Engineer: The target is 3-hydroxyacyl-[acyl-carrier-protein] dehydratase from a Syntrophomonadaceae bacterium.

Target sequence: MNKSVMEVLPQKPPFLMVDRILELVHGKKAVGIKTLGSNEPYFSGHFPGHPIMPGVLLIEAINQVGEYVLLNDPKFNGKLVFFAGCNNVRFRRPAVPGDVLLITTELVDSESRIGLGRGKIEIEGKLACEADLSFYIEGQ

Starting minibinder: GIEEYVKKAEKLIKELKKDPDDEEVNKEAYELLVELSFEDFDLDEKQLYIFLELAKFVVLYYLKKQKEEAEASQ

Modelled complex:
């Protein structure tokens, strides 16, 4: 059983963008899931036909799955992980109420003070978002 | 470019710090964040946190609106 995201991640609702971790390859990658209800706050905007999850929150979801991989690793026990930037951000399809986000973040290099990751979000098996991520790991 | 989005986001954050419940400003912030969702971009740390901060204002505002509507609909 993987530790809950609330036990590992510093973020709390409503800023926790991952419901649970489905798969974990320790120190390497994780797959998380987020189900988008119609009651998510960012769907309450008054634009019928525009209930879209903002893309920066999709990037944050990718980040949180990456932070889970790092913070779940005993090597980083007691360390702080900061989201330090993103590159090659691409949005392929919007995320809307009813969608289930499958969030995959893989660490490319995590042996230094700067971690590098690659992430994506899939909806119904189709790519919705992808990005390269940078992390800063303090105290190591 | 992304710099124009960053400038707009900074302006909106300044306004929301003064009045986080301003309906017009929160609608504008939401629209900006949705517009950004159709762009390809790179974000350095500062730019990333500008957009994340704006998103936090928007999320909190609409969460508050949902609670108010739930209380009013008995």
């Amino acid at each position: 059983m993987n530790k809950s995201v609330m036990e590992v991640l510093p973020q709390k609702p409503p800023f926790l963008m991952v419901d649970r971790i489905l798969e974990l390859v320790h120190g390497k990658k994780a797959v998380g899931i987020k189900t988008l209800g119609s009651n998510e706050p960012y769907f309450s905007g008054h634009f019928p036909g525009h209930p879209i999850m903002p893309g920066v929150l999709l990037i944050e979801a990718i980040n949180q799955v990456g932070e889970y991989v790092l913070l779940n690793d005993p090597k980083f026990n007691g360390k702080l992980v900061f989201f330090a930037g993103c590159n090659n951000v691409r949005f392929r399809r919007p995320a809307v109420p009813g969608d289930v986000l499958l969030i995959t973040t893989e660490l490319v290099d995590s042996e230094s003070r700067i971690g590098l990751g690659r992430g994506k979000i899939e909806i119904e098996g189709k790519l919705a978002c992808e990005a390269d991520l940078s992390f800063y790991i303090e105290g190591q | 470019g992304i710099e124009e989005y960053v400038k707009k986001a900074e302006k909106l954050i300044k306004e929301l710090k003064k009045d986080p419940d301003d309906e017009e400003v929160n609608k504008e912030a939401y629209e900006l964040l949705v517009e950004l969702s159709f762009e390809d971009f790179d974000l350095d740390e500062k730019q990333l946190y500008i957009f994340l901060e704006l998103a936090k204002f928007v999320v909190l505002y609409y969460l508050k609106k949902q609670k108010e509507e739930a209380e009013a609909s008995q």

Analyst: All structures here are predicted, and each effect on binding is judged from the computed interface rather than measured.

Engineer: What do the binder replacements Ser37→Lys, Leu48→Lys and Leu52→Glu do?

Analyst: The modelled interface deteriorates sharply, so the starting design remains the reference. Ser37, in helix 2, originally hydrogen-bonds to the backbone of target Gly55, while the helix 3 leucines cover target Phe83, Gly85 and Val56. The variant has no reliable placement, probably because charges suit this nonpolar surface poorly.

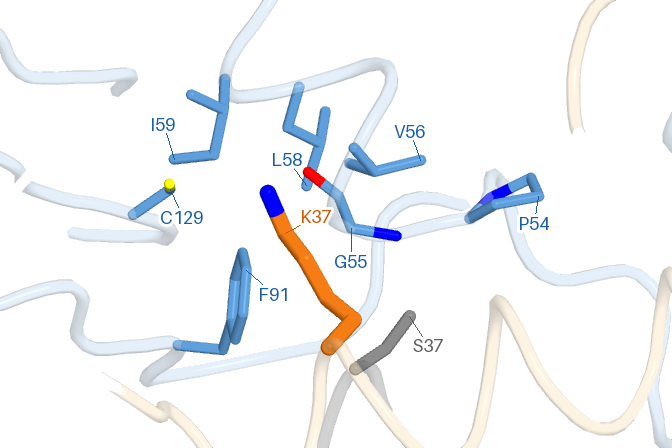
Ser37→Lys overlaid on the reference pose near target Gly55 and Phe91, with the old side chain gray, the new one orange and target residues blue. These views use one predicted model apiece and draw its polar contacts as dashes; the text counts only contacts that most of the models share.

Engineer: What about Ser37→Tyr, Phe38→Leu and Glu39→Ala?

Analyst: They bring a large deterioration. Tyr37 trades serine's hydrogen bond for packing against target Ile52, Gly55, Phe91 and Pro94, while Leu38 and Ala39 make no lasting contact. Binder Phe41 also loses its backbone bond to target Val89, suggesting that the added bulk disturbs the nearby strand.

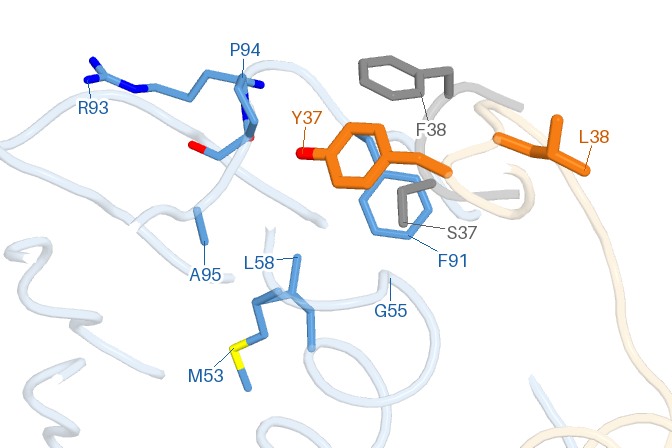
Ser37→Tyr and Phe38→Leu beside target Gly55, Phe91 and Pro94.

Engineer: And Leu33→Phe, Asp40→Trp and Asp42→Thr?

Analyst: The modelled interface deteriorates severely, leaving the binder's position uncertain. In the reference, Leu33 meets target Pro54, Asp42 meets target Asn87 and Asn88, and loop residue Asp40 forms a salt bridge with target Arg90. Tryptophan cannot supply that charge, which may contribute.

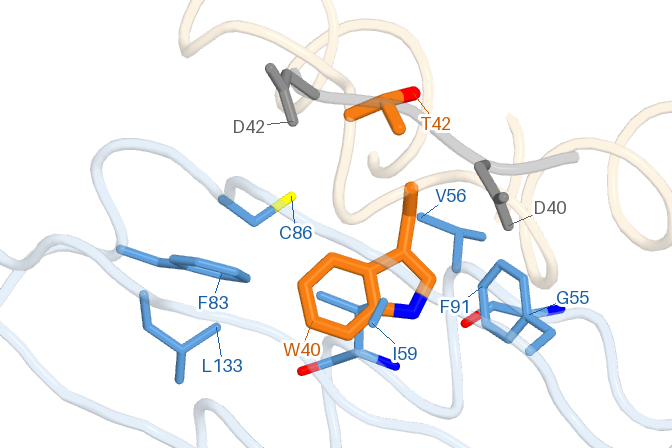
Asp40→Trp and Asp42→Thr overlaid on the reference pose, with target Val56, Cys86 and Phe91.

Engineer: How do Phe41→Tyr, Glu45→Leu and Tyr49→Met fare?

Analyst: This step deteriorates the interface greatly. Tyr41 retains the strand's contacts with target Val89 and Phe91, and Leu45 still meets target Ala84. Met49 loses tyrosine's packing and hydrogen bond at target Phe83. The new hydroxyl at 41 may be unwelcome among nonpolar neighbours, but no cause is isolated.

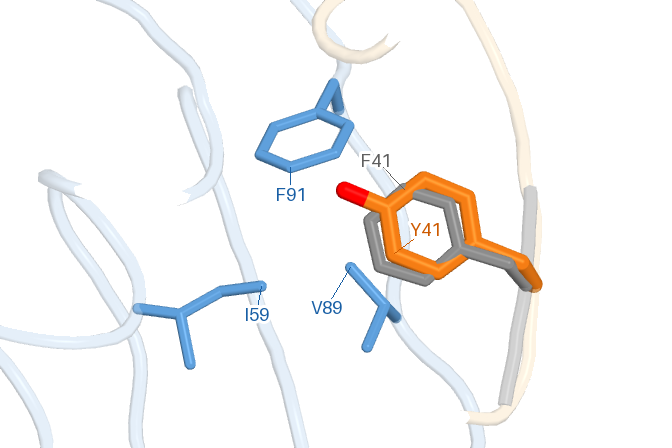
Phe41→Tyr among target Ile59, Val89 and Phe91.

Engineer: What follows from Leu36→Ala, Ser37→Asp and Leu60→Ile?

Analyst: The modelled interface deteriorates. Ile60 stays against target Phe15, but Ala36 gives up a faint touch on target Phe91, and Asp37 loses the bond to target Gly55. Binder Val34 gains target Pro54, Phe38 moves from target Ile52 to Phe91, and Asp40 loses its salt bridge, suggesting that helix 2 shifts.

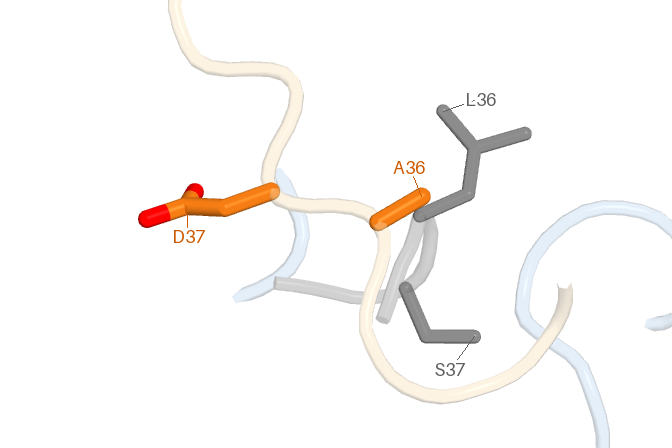
Ser37→Asp and Leu36→Ala, with the old binder overlaid on the new pose.

Engineer: Next are Glu39→Tyr, Phe41→Arg and Tyr62→Met.

Analyst: The deterioration is large, and no dependable complex emerges. Glu39 only grazes the target in the reference, and Tyr62 lies against target Pro41, Ser44 and Gly45. One plausible cost is arginine's charge where Phe41 meets the hydrophobic target residues Val89 and Phe91.

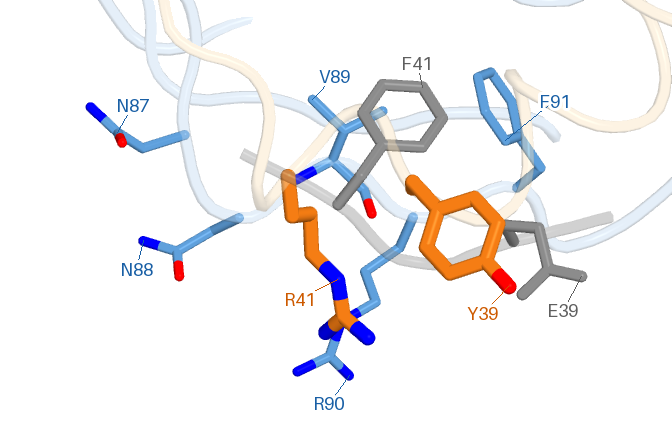
Phe41→Arg and Glu39→Tyr overlaid on the reference pose near target Val89, Arg90 and Phe91.

Engineer: What happens with Glu31→Asp, Leu48→Ile and Leu52→Asp?

Analyst: The interface deteriorates steeply, with no trustworthy pose. The first two replacements are conservative, shortening the side chain at target Phe47 and rebranching the one at target Phe83. Asp52 seems more disruptive, since it brings a carboxylate to the position covering target Val56.

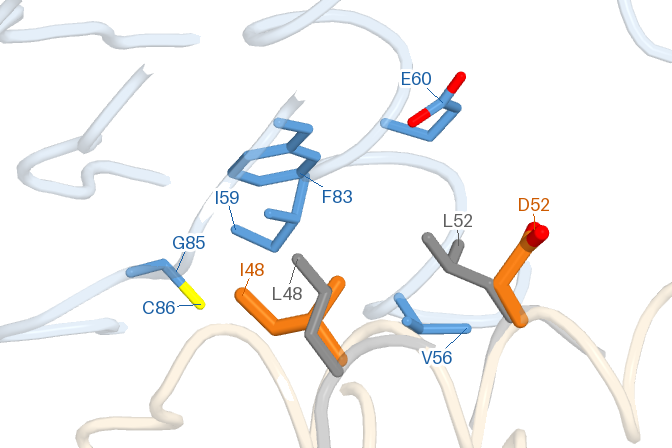
Leu48→Ile and Leu52→Asp overlaid on the reference pose near target Val56, Glu60 and Phe83.

Engineer: And Leu33→Val, Glu39→Asp and Glu45→Arg?

Analyst: Together they make the modelled interface deteriorate. Val33 keeps target Pro54, and Asp39 remains marginal. Arg45 adds packing on target Phe82 and Phe83 and bonds to the target backbone at Phe83 and Ala84, while binder Tyr30 loses its bond to target Ile52. These contacts do not readily explain the decline.

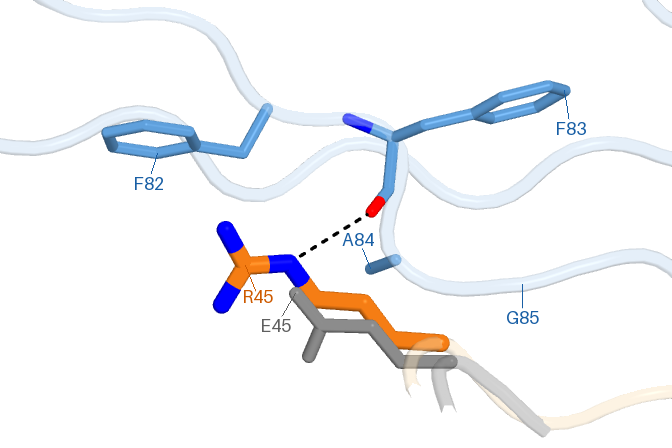
Glu45→Arg beside target Phe82, Phe83 and Ala84.

Engineer: What about Asp42→Tyr, Leu48→Arg and Leu60→Trp?

Analyst: A severe deterioration follows, and the binder cannot be placed reliably. All three enlarge side chains that already touch the target, at its Asn87, Phe83 and Phe15 respectively. Crowding could contribute, as could the charge at 48.

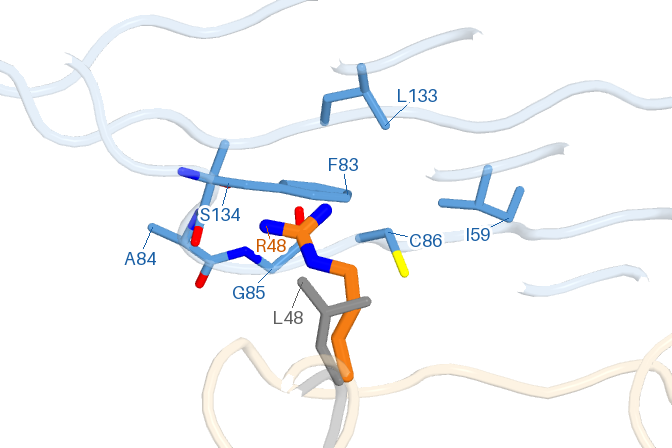
Leu48→Arg overlaid on the reference pose near target Phe83, Gly85 and Leu133.

Engineer: How about Lys27→Arg, Phe41→Trp and Lys56→Arg?

Analyst: The modelled interface deteriorates heavily, and the pose becomes uncertain. Both arginines preserve charge, one where Lys27 has no stable contact and one where Lys56 lies on target Phe15. Tryptophan may be too large for the space beside target Val89 and Phe91.

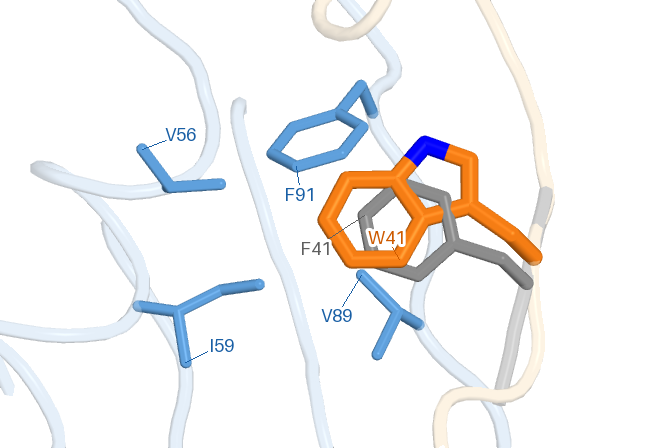
Phe41→Trp with target Val56, Ile59, Val89 and Phe91.

Engineer: What do Glu39→Met, Leu52→Ala and Gln66→Leu give?

Analyst: They give a major deterioration, without a convincing pose. Glu39 is peripheral, but alanine has less reach toward target Val56 than Leu52 does. Leucine also cannot reproduce Gln66's side-chain hydrogen bonds to target Asn39 and Ser44. Either loss might matter.

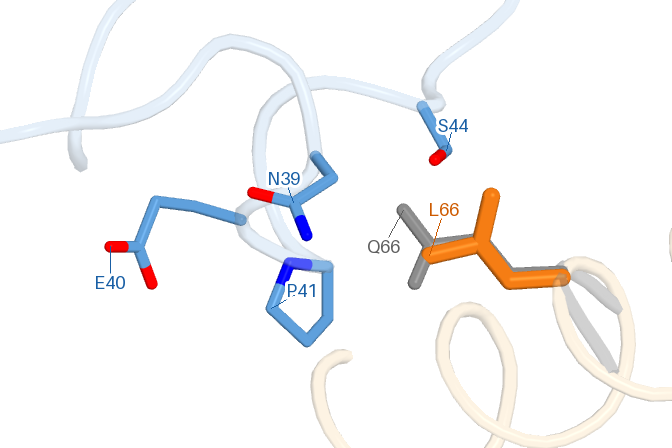
Gln66→Leu overlaid on the reference pose near target Asn39 and Ser44.

Engineer: And Tyr30→Asp, Glu39→Asp and Gln66→Arg?

Analyst: Here the interface deteriorates. Asp39 still just brushes the target, and Arg66 keeps the bond to target Asn39, though not to Ser44. Tyr30, in helix 2, rests on target Tyr42 and bonds to its backbone and that of target Ile52. Asp30 holds no contact, so losing the ring is a likely cost.

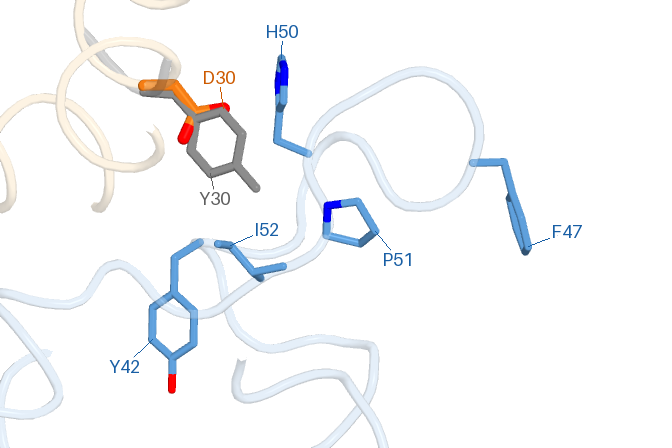
Tyr30→Asp near target Tyr42, Phe47 and Ile52.

Engineer: This step combines Leu43→Lys, Tyr62→Arg and Leu63→Phe.

Analyst: The modelled interface deteriorates drastically, and no placement is credible. In the reference, Leu43 pairs its backbone with target Cys86 and packs against it, a role that may suit charged lysine poorly. The other replacements alter helix 3 where it covers target Pro41, so the cause is unresolved.

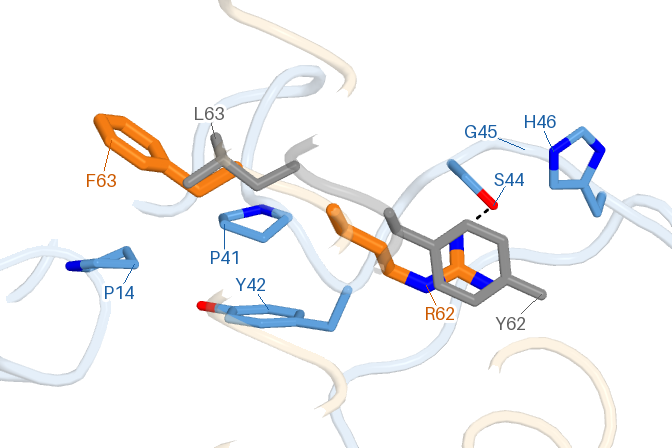
Tyr62→Arg and Leu63→Phe with target Pro14, Pro41 and Ser44.

Engineer: What comes of Asp40→Arg, Leu48→Met and Lys56→Glu?

Analyst: The result is a sharp deterioration with an unreliable pose. Arg40 puts a like charge in place of target Arg90's salt-bridge partner, which is probably unfavorable. The side chains facing target Phe83 and Phe15 change too, and may share the cost.

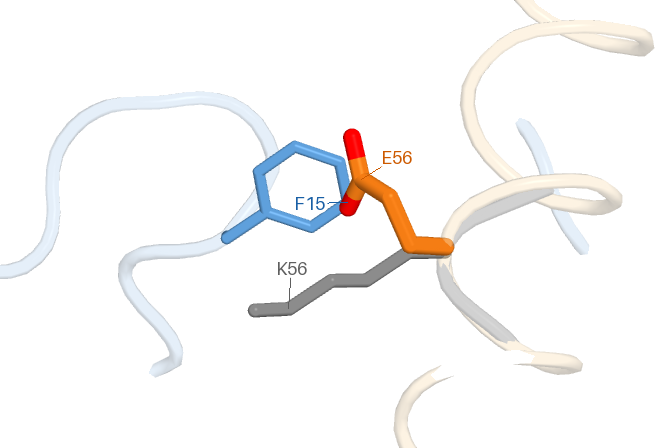
Lys56→Glu overlaid on the reference pose beside target Phe15.

Engineer: And Glu31→Ile, Asp42→Asn and Leu60→Ser?

Analyst: The interface deteriorates greatly, leaving the new contacts unknown. Asn42 closely resembles the aspartate beside target Asn87. Likelier costs are small, polar serine replacing leucine against target Phe15, or branched isoleucine replacing glutamate against target Phe47.

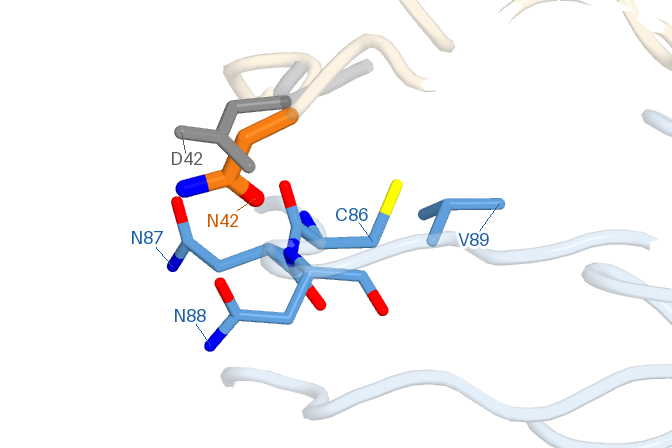
Asp42→Asn overlaid on the reference pose near target Asn87 and Asn88.

Engineer: What about Asp42→Asn with Leu48→Tyr and Leu52→Asp?

Analyst: That combination deteriorates the modelled interface severely, with no settled pose. A larger ring and a charge replace the leucines covering target Phe83, Gly85 and Val56, plausibly spoiling a close hydrophobic fit.

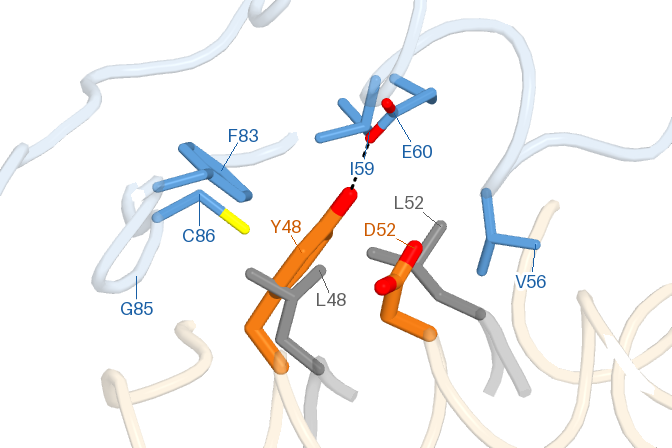
Leu48→Tyr and Leu52→Asp with target Val56, Glu60 and Phe83.

Engineer: How do Phe41→Met, Asp42→Asn and Tyr62→Asn fare?

Analyst: The modelled interface improves, and all three enter the reference. Met41 preserves the backbone bond to target Val89 and the packing on target Val89 and Phe91, perhaps because it is flexible and nonpolar. Asn42 keeps aspartate's contacts with target Asn87 and Asn88. Asn62 stops covering target Ser44 and Gly45 but gains a hydrogen bond to the backbone of target Pro41.

Elsewhere, binder Tyr30 gains packing on target Ser44 and Val59 on target Tyr42, while the bonds from Tyr30 to target Tyr42 and from Gln66 to target Ser44 disappear. No single replacement can take the credit.

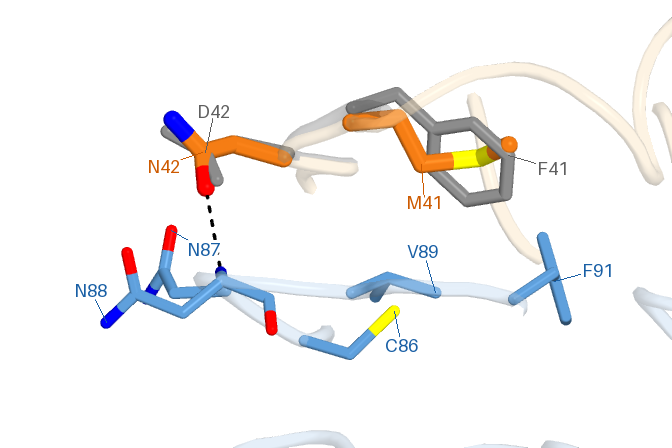
Phe41→Met and Asp42→Asn along target Asn87, Asn88, Val89 and Phe91.

Engineer: From that reference, what do Asp44→Asn, Glu45→Ile and Asn62→Asp do?

Analyst: They cause a large deterioration. Asn44 stays marginal, and Ile45 still touches target Ala84. Asp62 lies against target Pro41 and Ser44 but loses the hydrogen bond, presumably because a carboxylate cannot donate one to a backbone carbonyl. Binder Tyr30 and Tyr49 also stop packing on target Ser44 and Phe83, respectively. None of these replacements is kept.

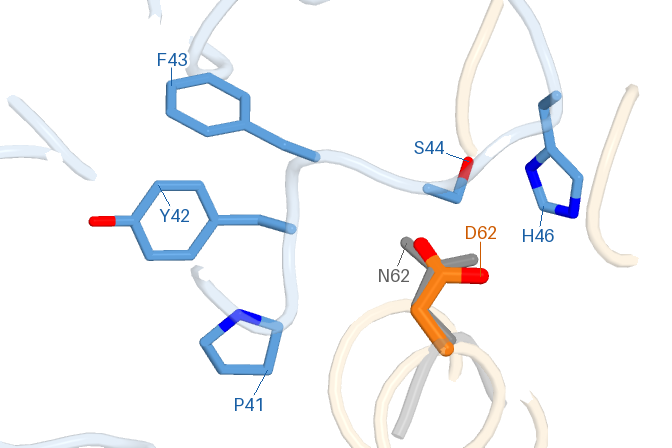
Asn62→Asp near target Pro41 and Ser44.

Engineer: And Tyr30→Trp, Glu39→Arg and Tyr49→Phe?

Analyst: With these the modelled interface improves, and the variant becomes the reference. Trp30 gives up the bond to target Ile52 but adds target Tyr42 and Phe43 to its packing on target Ser44, Phe47 and Pro54. Arg39 remains peripheral, and Phe49 loses contact with target Phe83. The broader ring at 30 is the likeliest benefit, though it is not tested alone.

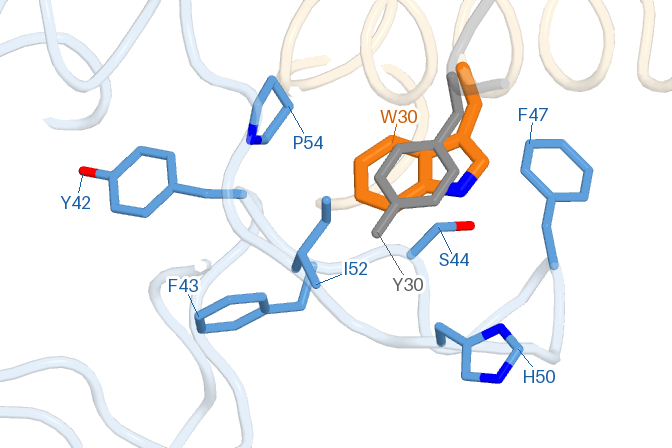
Tyr30→Trp among target Tyr42, Phe43, Ser44, Phe47 and Pro54.

Engineer: Which design is best overall?

Analyst: The one carrying Tyr30→Trp, Glu39→Arg, Phe41→Met, Asp42→Asn, Tyr49→Phe and Tyr62→Asn. Its interface is confidently predicted and improves on the start.

Final sequence: GIEEYVKKAEKLIKELKKDPDDEEVNKEAWELLVELSFRDMNLDEKQLFIFLELAKFVVLYNLKKQKEEAEASQ

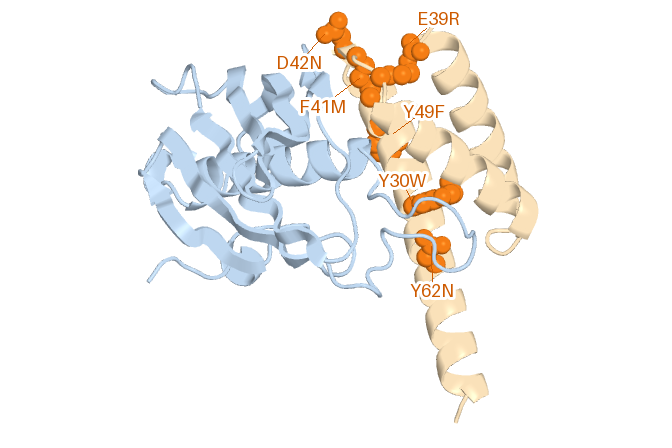
The final complex, with the target pale blue, the binder pale orange and side chains that differ from the start as orange spheres.

Engineer: What does this target want from a binder?

Analyst: Replacements always come in groups here, so individual preferences are inferred. On helix 2, the predictions favor a broad aromatic at 30 against target Tyr42, Phe43 and Phe47, and a small serine at 37 bonding to target Gly55. They favor an acid at 40 facing target Arg90, then a strand paired with target Val89 and Cys86, with moderately sized hydrophobic side chains at 41 and 43.

On helix 3, they favor leucines at 48 and 52 over target Phe83 and Val56, nonpolar residues at 59, 60 and 63 around target Pro14, Phe15 and Pro41, and a neutral hydrogen-bond donor at 62. Position 39 makes little contact, and the hydroxyl at 49 appears dispensable.

The predictions disfavor combinations that put charge or extra bulk at 37 or 41, remove the acid at 40, or replace Leu48 or Leu52.